Nanobody design against a PilZ domain-containing response regulator

Our target is a PilZ domain-containing response regulator from Geobacteraceae, with this sequence: MAYPKIMLVDDTRLILELEKSFLKLSHVDVVTAGNGAEALELIRKDPPDLIFMDMHMPVMDGIACCTELKADPFLCGIPVVMLTTAGKEEDRELAKAAGCDNFLTKPVDRRLFLDLARKYTNAVDRREQRLPCRLPALFLVGKAPAAGLVLDIGDGGVFVATKERLLLHQRLRLALYLEGERPVLLELKGWAAWLNEEGKRVHSSLPAGFGMEFLELGEEESAALKSYLASLRPEEPSAS

Our starting nanobody, numbered sequentially along the chain, is: EVQLVESGGGLVQAGGSLRLSCVASGITISTGVMAWYRQPPGNERDWVATIWLELTLYADSVKGRFTVSRDNAKNTLYLQMNSLEPEDTATYYCWDFFGDIWGQGTLVTVSS

The two are predicted to dock like this:
């Protein structure tokens, strides 16, 4: 059982601690490095799934580190988000030339940091995109249906409270009754993206259970889910 | 007080049919999650079928032979069992899934 690994590379300890704190509620393993040379050594031993890399560091800067990563055929697939200084187009051009996958402007904003992390890994905290609810659900694990209580819901997933044991990344089907003005029984396919186990809680405010990510939704399922989510948020943004 | 009372069990020959009933009181089964389980002699209870609104689910061993249904006006759950086999011999229970309430069971014996 392995959670995705996110590497944070920065020569400033305060910045590393801040970024670690942003990920505290996420279902990821965090590793840190103080410069590009240290980062490369650690990456070659145990590659992460995502890297946040400061651009300007002593010993080996982020440009040099990213360039070396992207030249290696076994490491070039690792997403690299470069941390840049605001207002310096020259820095962004250098980072693009080194092959980074995205940018994050300092000072590091928690929401922007988590948004970028979510783009590259599903295990990052999505509670800001989830709405609270209490919906009964049935899900299939093994031969018999199991009961659960959906305690939050978004367009890409749910948290299901249950005493049933699941395995990380276990595929499942879930039936969910969306209450409201136009109730509908919805069948969803997905996988257990993270576990909140009885003796090992990642989210202390949630009971034992698991986070489910939906696999490809059909048009009908997607429309029903969007309608339900809109009913929980009375003030919807207008397109015009 | 919630109660579930099963009936309709009995002795039947292989290839035969039975319809089991489960009358509920103290709960409304029309919106509930209801299930049938069975306990073969000397074995654990095995899941048979579940009904929730229009959703029906069946164990692989009974697919195509058994049908779960309900009559909301009579607050009654049914299990229609066709093409019965000796391995279907068991005490059959209905179950209120979220309330965790079991009936007393009805014995089905399928002779070869």
């Amino acid at each position: 059982m392995a959670y995705p690994k996110i590497m944070l590379v920065d020569d400033t300890r305060l910045i590393l601690e801040l970024e670690k704190s942003f990920l505290k509620l996420s279902h990821v393993d965090v590793v840190t490095a103080g410069n590009g040379a240290e980062a490369l050594e650690l990456i070659r031993k145990d590659p992460p799934d995502l890297i946040f890399m400061d651009m300007h560091m002593p010993v080996m800067d982020g440009i040099a580190c990213c360039t070396e990563l992207k030249a290696d055929p076994f490491l070039c697939g690792i997403p690299v988000v470069m941390l840049t200084t605001a207002g310096k187009e020259e820095d962004r051009e250098l980072a693009k030339a080194a092959g980074c996958d995205n940018f994050l402007t300092k000072p590091v904003d928690r929401r922007l940091f988590l948004d970028l992390a979510r783009k590259y890994t599903n295990a990052v905290d999505r509670r800001e995109q989830r709405l609270p609810c209490r919906l009964p659900a049935l899900f299939l694990v093994g031969k018999a249906p199991a009961a659960g209580l959906v305690l939050d819901i978004g367009d890409g997933g749910v948290f299901v409270a249950t005493k049933e044991r699941l395995l990380l990344h276990q595929r499942l089907r879930l039936a969910l009754y969306l209450e409201g003005e136009r109730p509908v029984l919805l069948e969803l396919k997905g996988w257990a993206a993270w576990l909140n186990e009885e003796g090992k809680r990642v989210h202390s405010s949630l009971p034992a259970g698991f986070g489910m990510e939906f696999l490809e939704l059909g048009e009908e399922e997607s429309a029903a889910l969007k309608s339900y989510l809109a009913s929980l948020r009375p003030e919807e943004p207008s397109a015009s | 007080e919630v109660q579930l009372v099963e009936s309709g069990g009995g002795l039947v020959q292989a290839g035969g049919s039975l319809r089991l009933s489960c009358v509920a009181s103290g709960i409304t089964i029309s919106t509930g999650v209801m299930a049938w389980y069975r306990q073969p002699p000397g074995n654990e209870r095995d899941w048979v079928a579940t009904i929730w609104l229009e959703l029906t689910l069946y164990a692989d061993s009974v697919k195509g032979r058994f049908t779960v249904s309900r009559d909301n006006a009579k607050n009654t759950l049914y299990l229609q069992m066709n093409s019965l086999e000796p391995e279907d011999t068991a005490t059959y229970y209905c179950w209120d899934f979220f309330g965790d309430i079991w009936g007393q069971g009805t014995l089905v014996t399928v002779s070869s």

All the structures and binding changes here are computed predictions, and none is an experimental observation.

We begin by changing W to L at position 52, in the binder's CDR2. Predicted binding is weaker. W52 lies against the target's A137, L138, A175, L176, Y177 and L185, and with leucine the nanobody has no reliable placement. The smaller side chain probably cannot cover this broad, mostly hydrophobic patch.

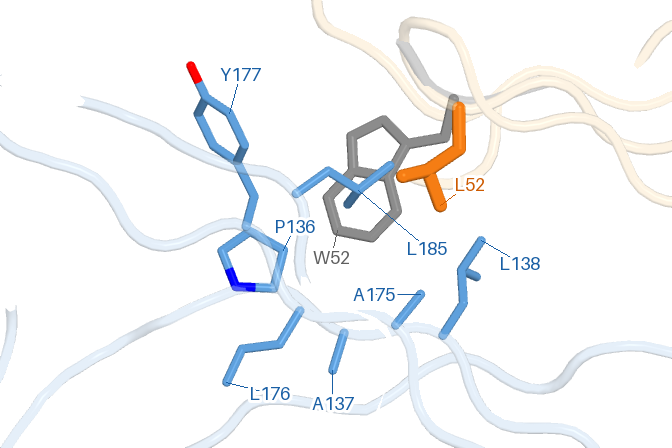
W to L at position 52 is overlaid on the earlier pose, with the old side chain gray, the new one orange and target residues, including L138 and Y177, blue. Only one of the repeated predictions is pictured each time, with dashes for its possible hydrogen bonds; the text follows the consensus of the predictions, so the two can differ.

Back on the starting design, we change L to R at position 53, L to P at 57 and F to L at 98. This is predicted to be harmful. Originally, L53 meets the target's Y177 and L185, L57 meets P145, and F98 in CDR3 meets P136 and A147. The variant's pose is uncertain, and any of these disturbances could be responsible.

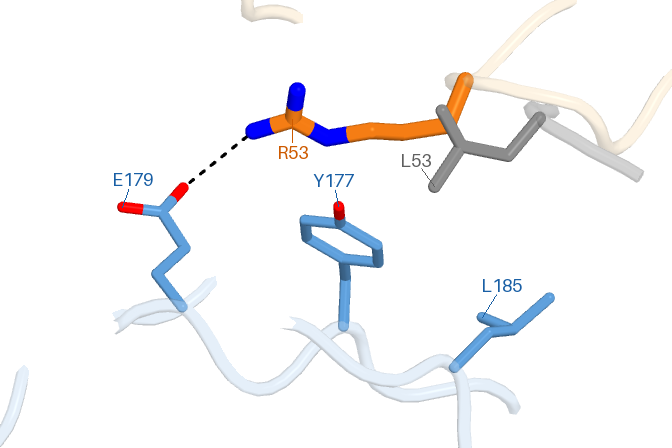
L to R at position 53 is shown with target Y177, E179 and L185.

Next come L to I at position 57 and F to G at 98, which are expected to reduce affinity. Glycine removes the ring resting on target P136 and A147. That looks more drastic than reshaping the side chain beside P145, but no dependable complex emerges to check it against.

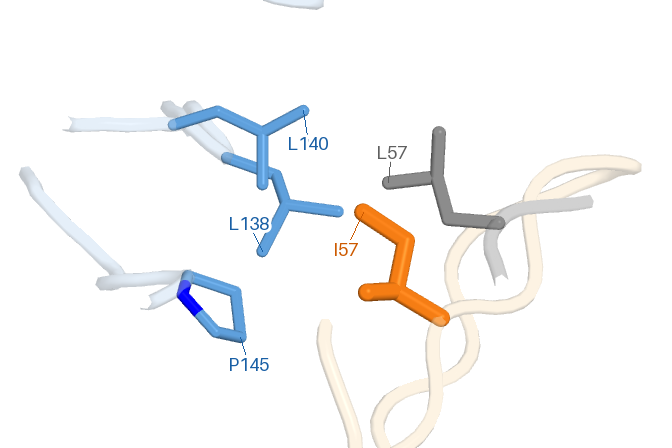
L to I at position 57 is shown with target L138, L140 and P145.

With T to Q at position 50 and F to L at 97, predicted binding is weaker. The binder's T50 only grazes target L138 and P145, while F97 covers L138, A146 and A147. The new pose is unresolved, so the cause stays open.

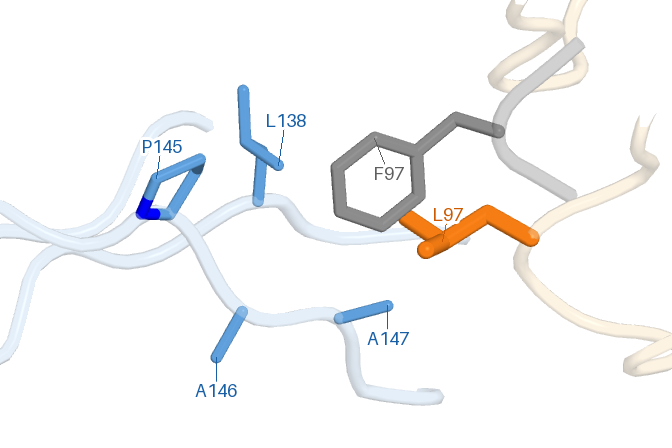
F to L at position 97 is shown with target L138, P145, A146 and A147.

Changing T to A at position 50 and L to S at 55 is predicted to be harmful. Like T50, the binder's L55 makes only light contact, in its case with target A175, L185 and E187. Yet the variant finds no settled position. Perhaps these residues also support the shape of CDR2.

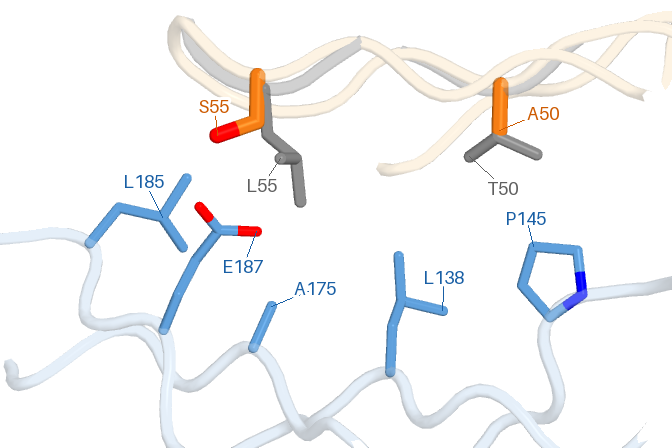
L to S at position 55 and T to A at 50 are overlaid on the earlier pose, near target L138, P145 and L185.

Now we take V to E at position 33, L to F at 55 and F to A at 98. We expect reduced affinity. V33, in CDR1, rests on target L138, an unwelcoming neighbor for a charge, and alanine gives up F98's ring. Either could matter, as could the added bulk at 55, and the pose is too uncertain to tell.

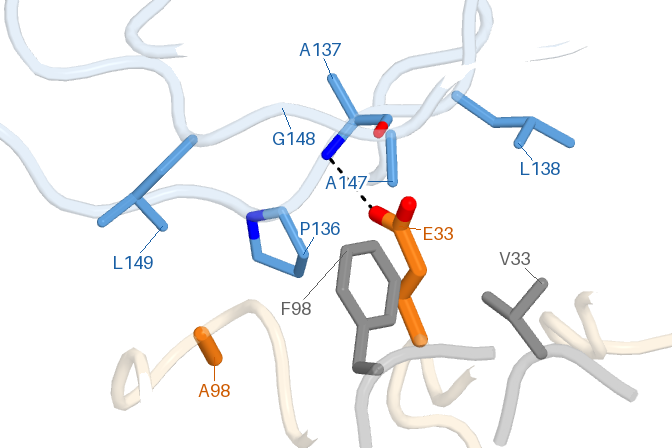
V to E at position 33 and F to A at 98 are shown with target P136, L138 and A147.

The next step changes L to F at position 53 and F to Q at 97. Predicted binding is much stronger, and this becomes the running best. F53 keeps the contact with target Y177 but leaves L185. Q97 just brushes L138 and P145 through A147, where phenylalanine sat more firmly. Lighter contact does not readily explain the gain, and we cannot divide the credit.

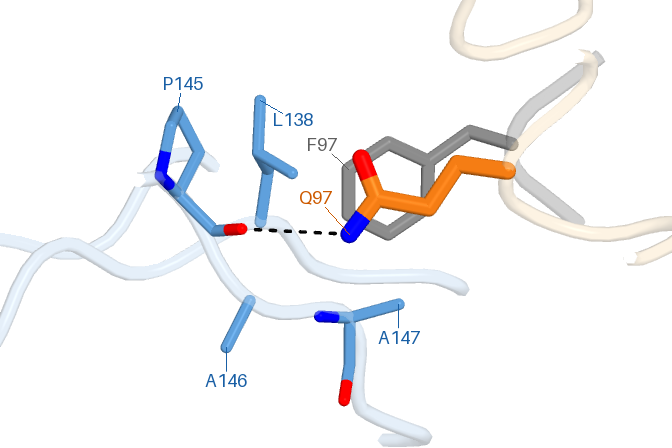
F to Q at position 97 is shown with target L138, P145, A146 and A147.

On that design, we change T to N at position 28, G to K at 32 and F to G at 53. The set is predicted to be helpful, and we keep it. Positions 28 and 32 have no lasting target contact before or after, and G53 only skims Y177. But the binder's W52 and E54 leave target L185 and gain backbone hydrogen bonds to Y177. Glycine's flexibility may let CDR2 settle against that strand, though its effect is not isolated.

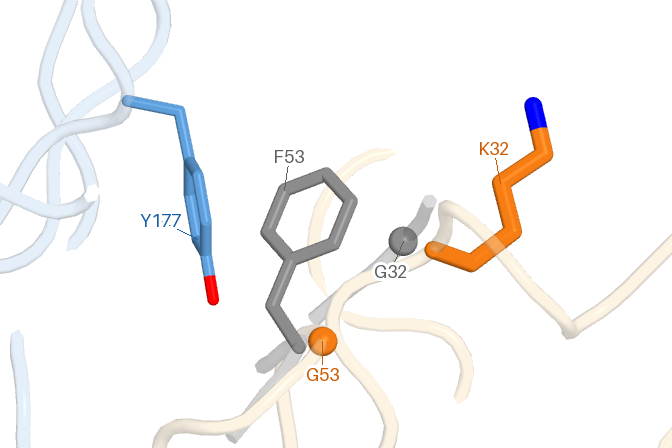
F to G at position 53 and G to K at 32 are shown with target Y177.

Then we try T to D at position 50, E to A at 54 and L to V at 57. Predicted binding is much weaker, with no trustworthy pose. The changes put a charge near target L138 and P145, replace a residue bonded to Y177, and shorten the side chain resting on P145. Any of them might contribute.

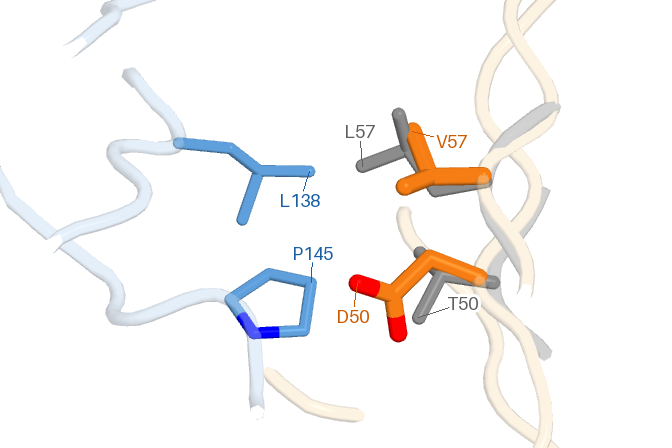
L to V at position 57 and T to D at 50 are overlaid on the earlier pose, near target L138 and P145.

A lone change of V to A at position 33 is expected to enhance affinity, and it joins the running best. Alanine has less contact with target L138 than valine did, but the binder's F98 now reaches both A137 and L138. Trimming one side chain apparently lets another fit better.

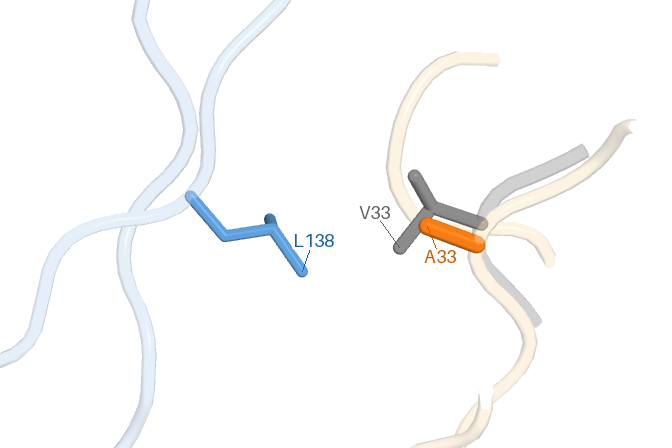
V to A at position 33 is shown with target L138.

We follow with W to T at position 52, E to W at 54 and F to V at 98. This is predicted to be very harmful. W52 and F98 share the target stretch from P136 to L138, and W52 and E54 bond to Y177. The variant cannot be placed reliably, plausibly because small side chains cannot stand in for those rings.

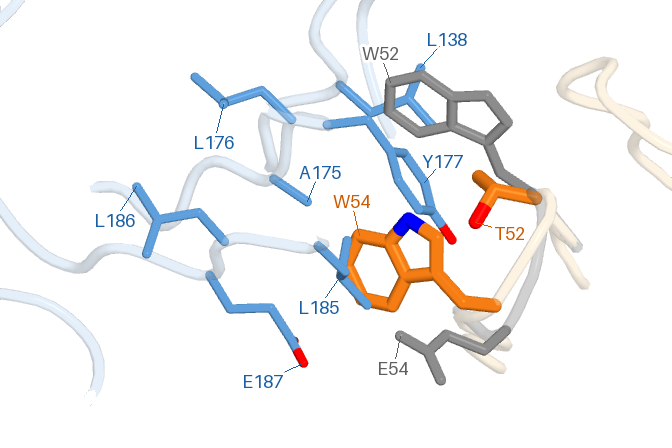
W to T at position 52 and E to W at 54 are overlaid on the earlier pose, near target L138, Y177 and L185.

With Q to R at position 97, predicted binding is far weaker. In the running best, Q97 lies against target L138 and hydrogen bonds to the backbone of P145. Arginine touches L138 and A147 but lacks that bond. The binder's W52 and E54 also lose their backbone bonds to Y177, and W52 returns to L185. The long, charged side chain seems to shift the whole fit.

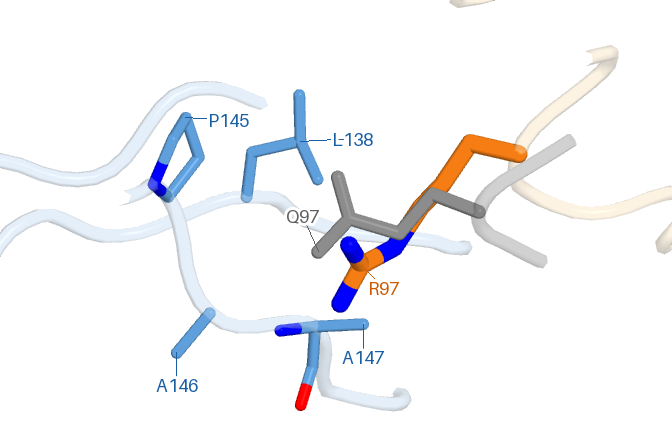
Q to R at position 97 is shown with target L138, P145, A146 and A147.

Changing Q to T at the same position is predicted to be harmless, with no clear gain, so glutamine stays. Threonine lightly touches target L138 and A147 and makes no bond to P145. That bond therefore looks dispensable, and leaving CDR2 undisturbed may matter more.

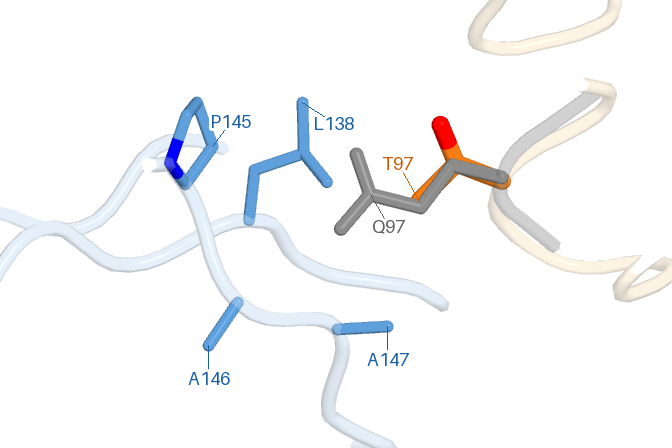
Q to T at position 97 is shown with target L138, P145, A146 and A147.

Next we combine N to T at position 28, E to G at 54 and Q to F at 97. We expect sharply reduced affinity. Position 28 still has no stable contact, and F97 spreads over target L138 and P145 through A147. However, the bond to P145 goes, G54 disengages, and W52 loses its bond to Y177 while regaining L185. The extra hydrophobic contact does not appear to compensate.

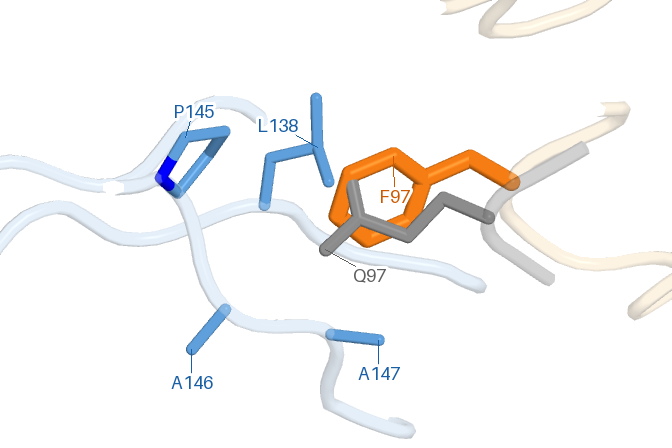
Q to F at position 97 is shown with target L138, P145, A146 and A147.

Changing L to I at position 55 is predicted to be very harmful. Both side chains rest on target L185, but with isoleucine the binder's W52 slips off L176 and onto L185, and the backbone bonds from W52 and E54 to Y177 disappear. Isoleucine branches closer to the backbone, which may distort the loop.

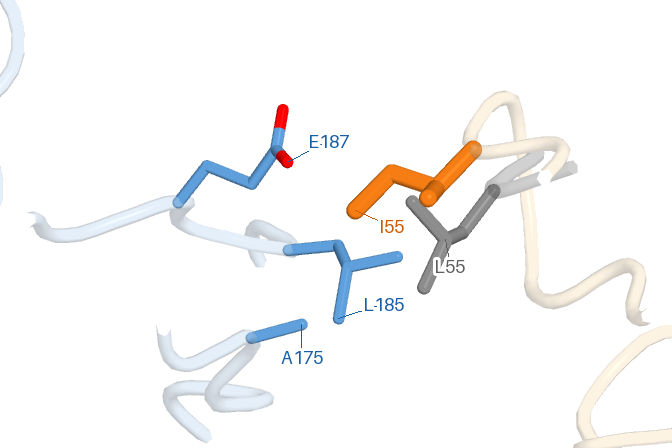
L to I at position 55 is shown with target A175, L185 and E187.

For L to M at position 57, predicted binding is about unchanged, and we keep leucine. Methionine sits against target P145 as leucine does, suggesting that another hydrophobic side chain of similar size can serve here.

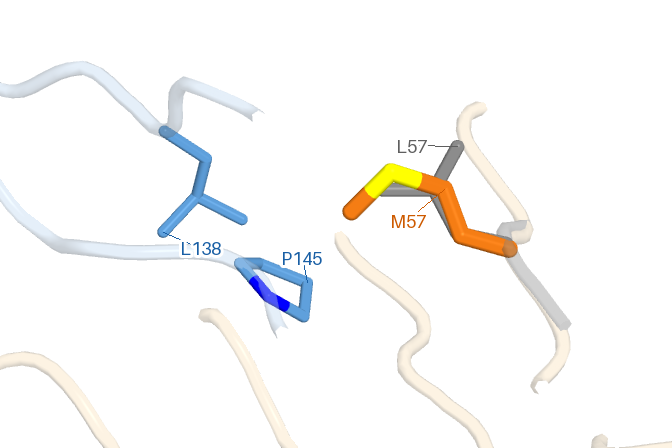
L to M at position 57 is shown with target L138 and P145.

We then pair G to R at position 53 with L to I at 55. Predicted binding is weaker than for the running best. Where glycine skimmed target Y177, arginine lies against Y177 and P183 and forms a salt bridge with E179. The binder's I55 stays on L185, and E54 adds a hydrogen bond to Y177. The loss is smaller than with isoleucine alone, so arginine may partly offset it.

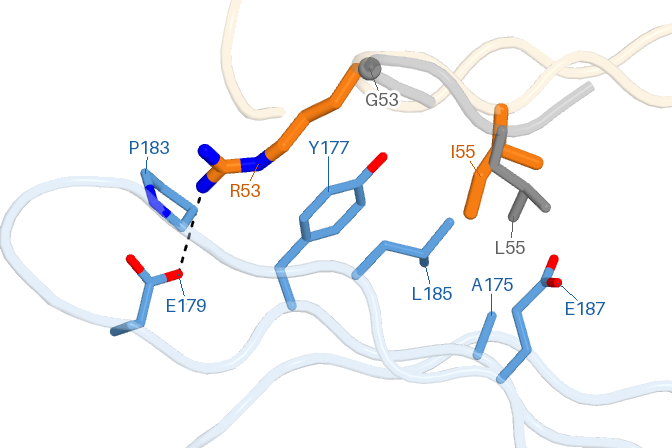
L to I at position 55 and G to R at 53 are shown with target Y177, E179, P183 and L185.

The overall best carries T to N at position 28, G to K at 32, V to A at 33, L to G at 53 and F to Q at 97. Its predicted binding is far stronger than the start's, and its interface is modelled with confidence.

Its sequence is: EVQLVESGGGLVQAGGSLRLSCVASGINISTKAMAWYRQPPGNERDWVATIWGELTLYADSVKGRFTVSRDNAKNTLYLQMNSLEPEDTATYYCWDQFGDIWGQGTLVTVSS

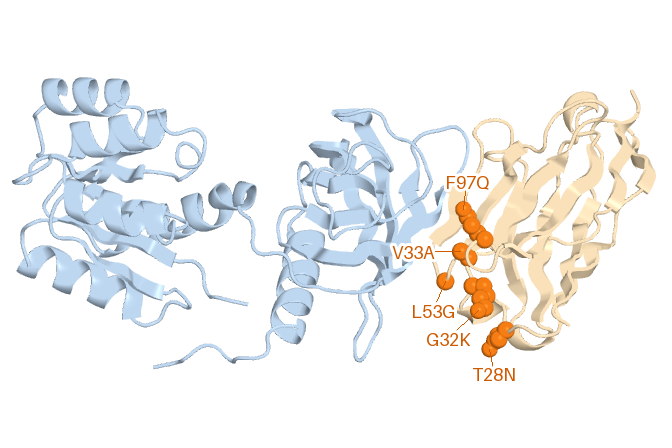
The final complex shows the target in pale blue, the binder in pale orange and side chains that differ from the start as orange spheres.

So what does this target want? The predictions favor tryptophan at binder position 52 and phenylalanine at 98, covering the target's strand around L138, although 98 is only ever changed alongside other positions. They favor a CDR2 in which W52 and E54 make backbone hydrogen bonds to target Y177, with leucine at 55 against L185. Beside target P145, they accept leucine or methionine at 57, while the untouched framework W47 covers K143 through P145. Near L138, they favor a small alanine at 33 and an uncharged, polar glutamine or threonine at 97.

They argue against shrinking W52, putting isoleucine at 55 or placing arginine at 97. More broadly, added contact is a poor trade in these predictions when it costs the backbone bonds to Y177.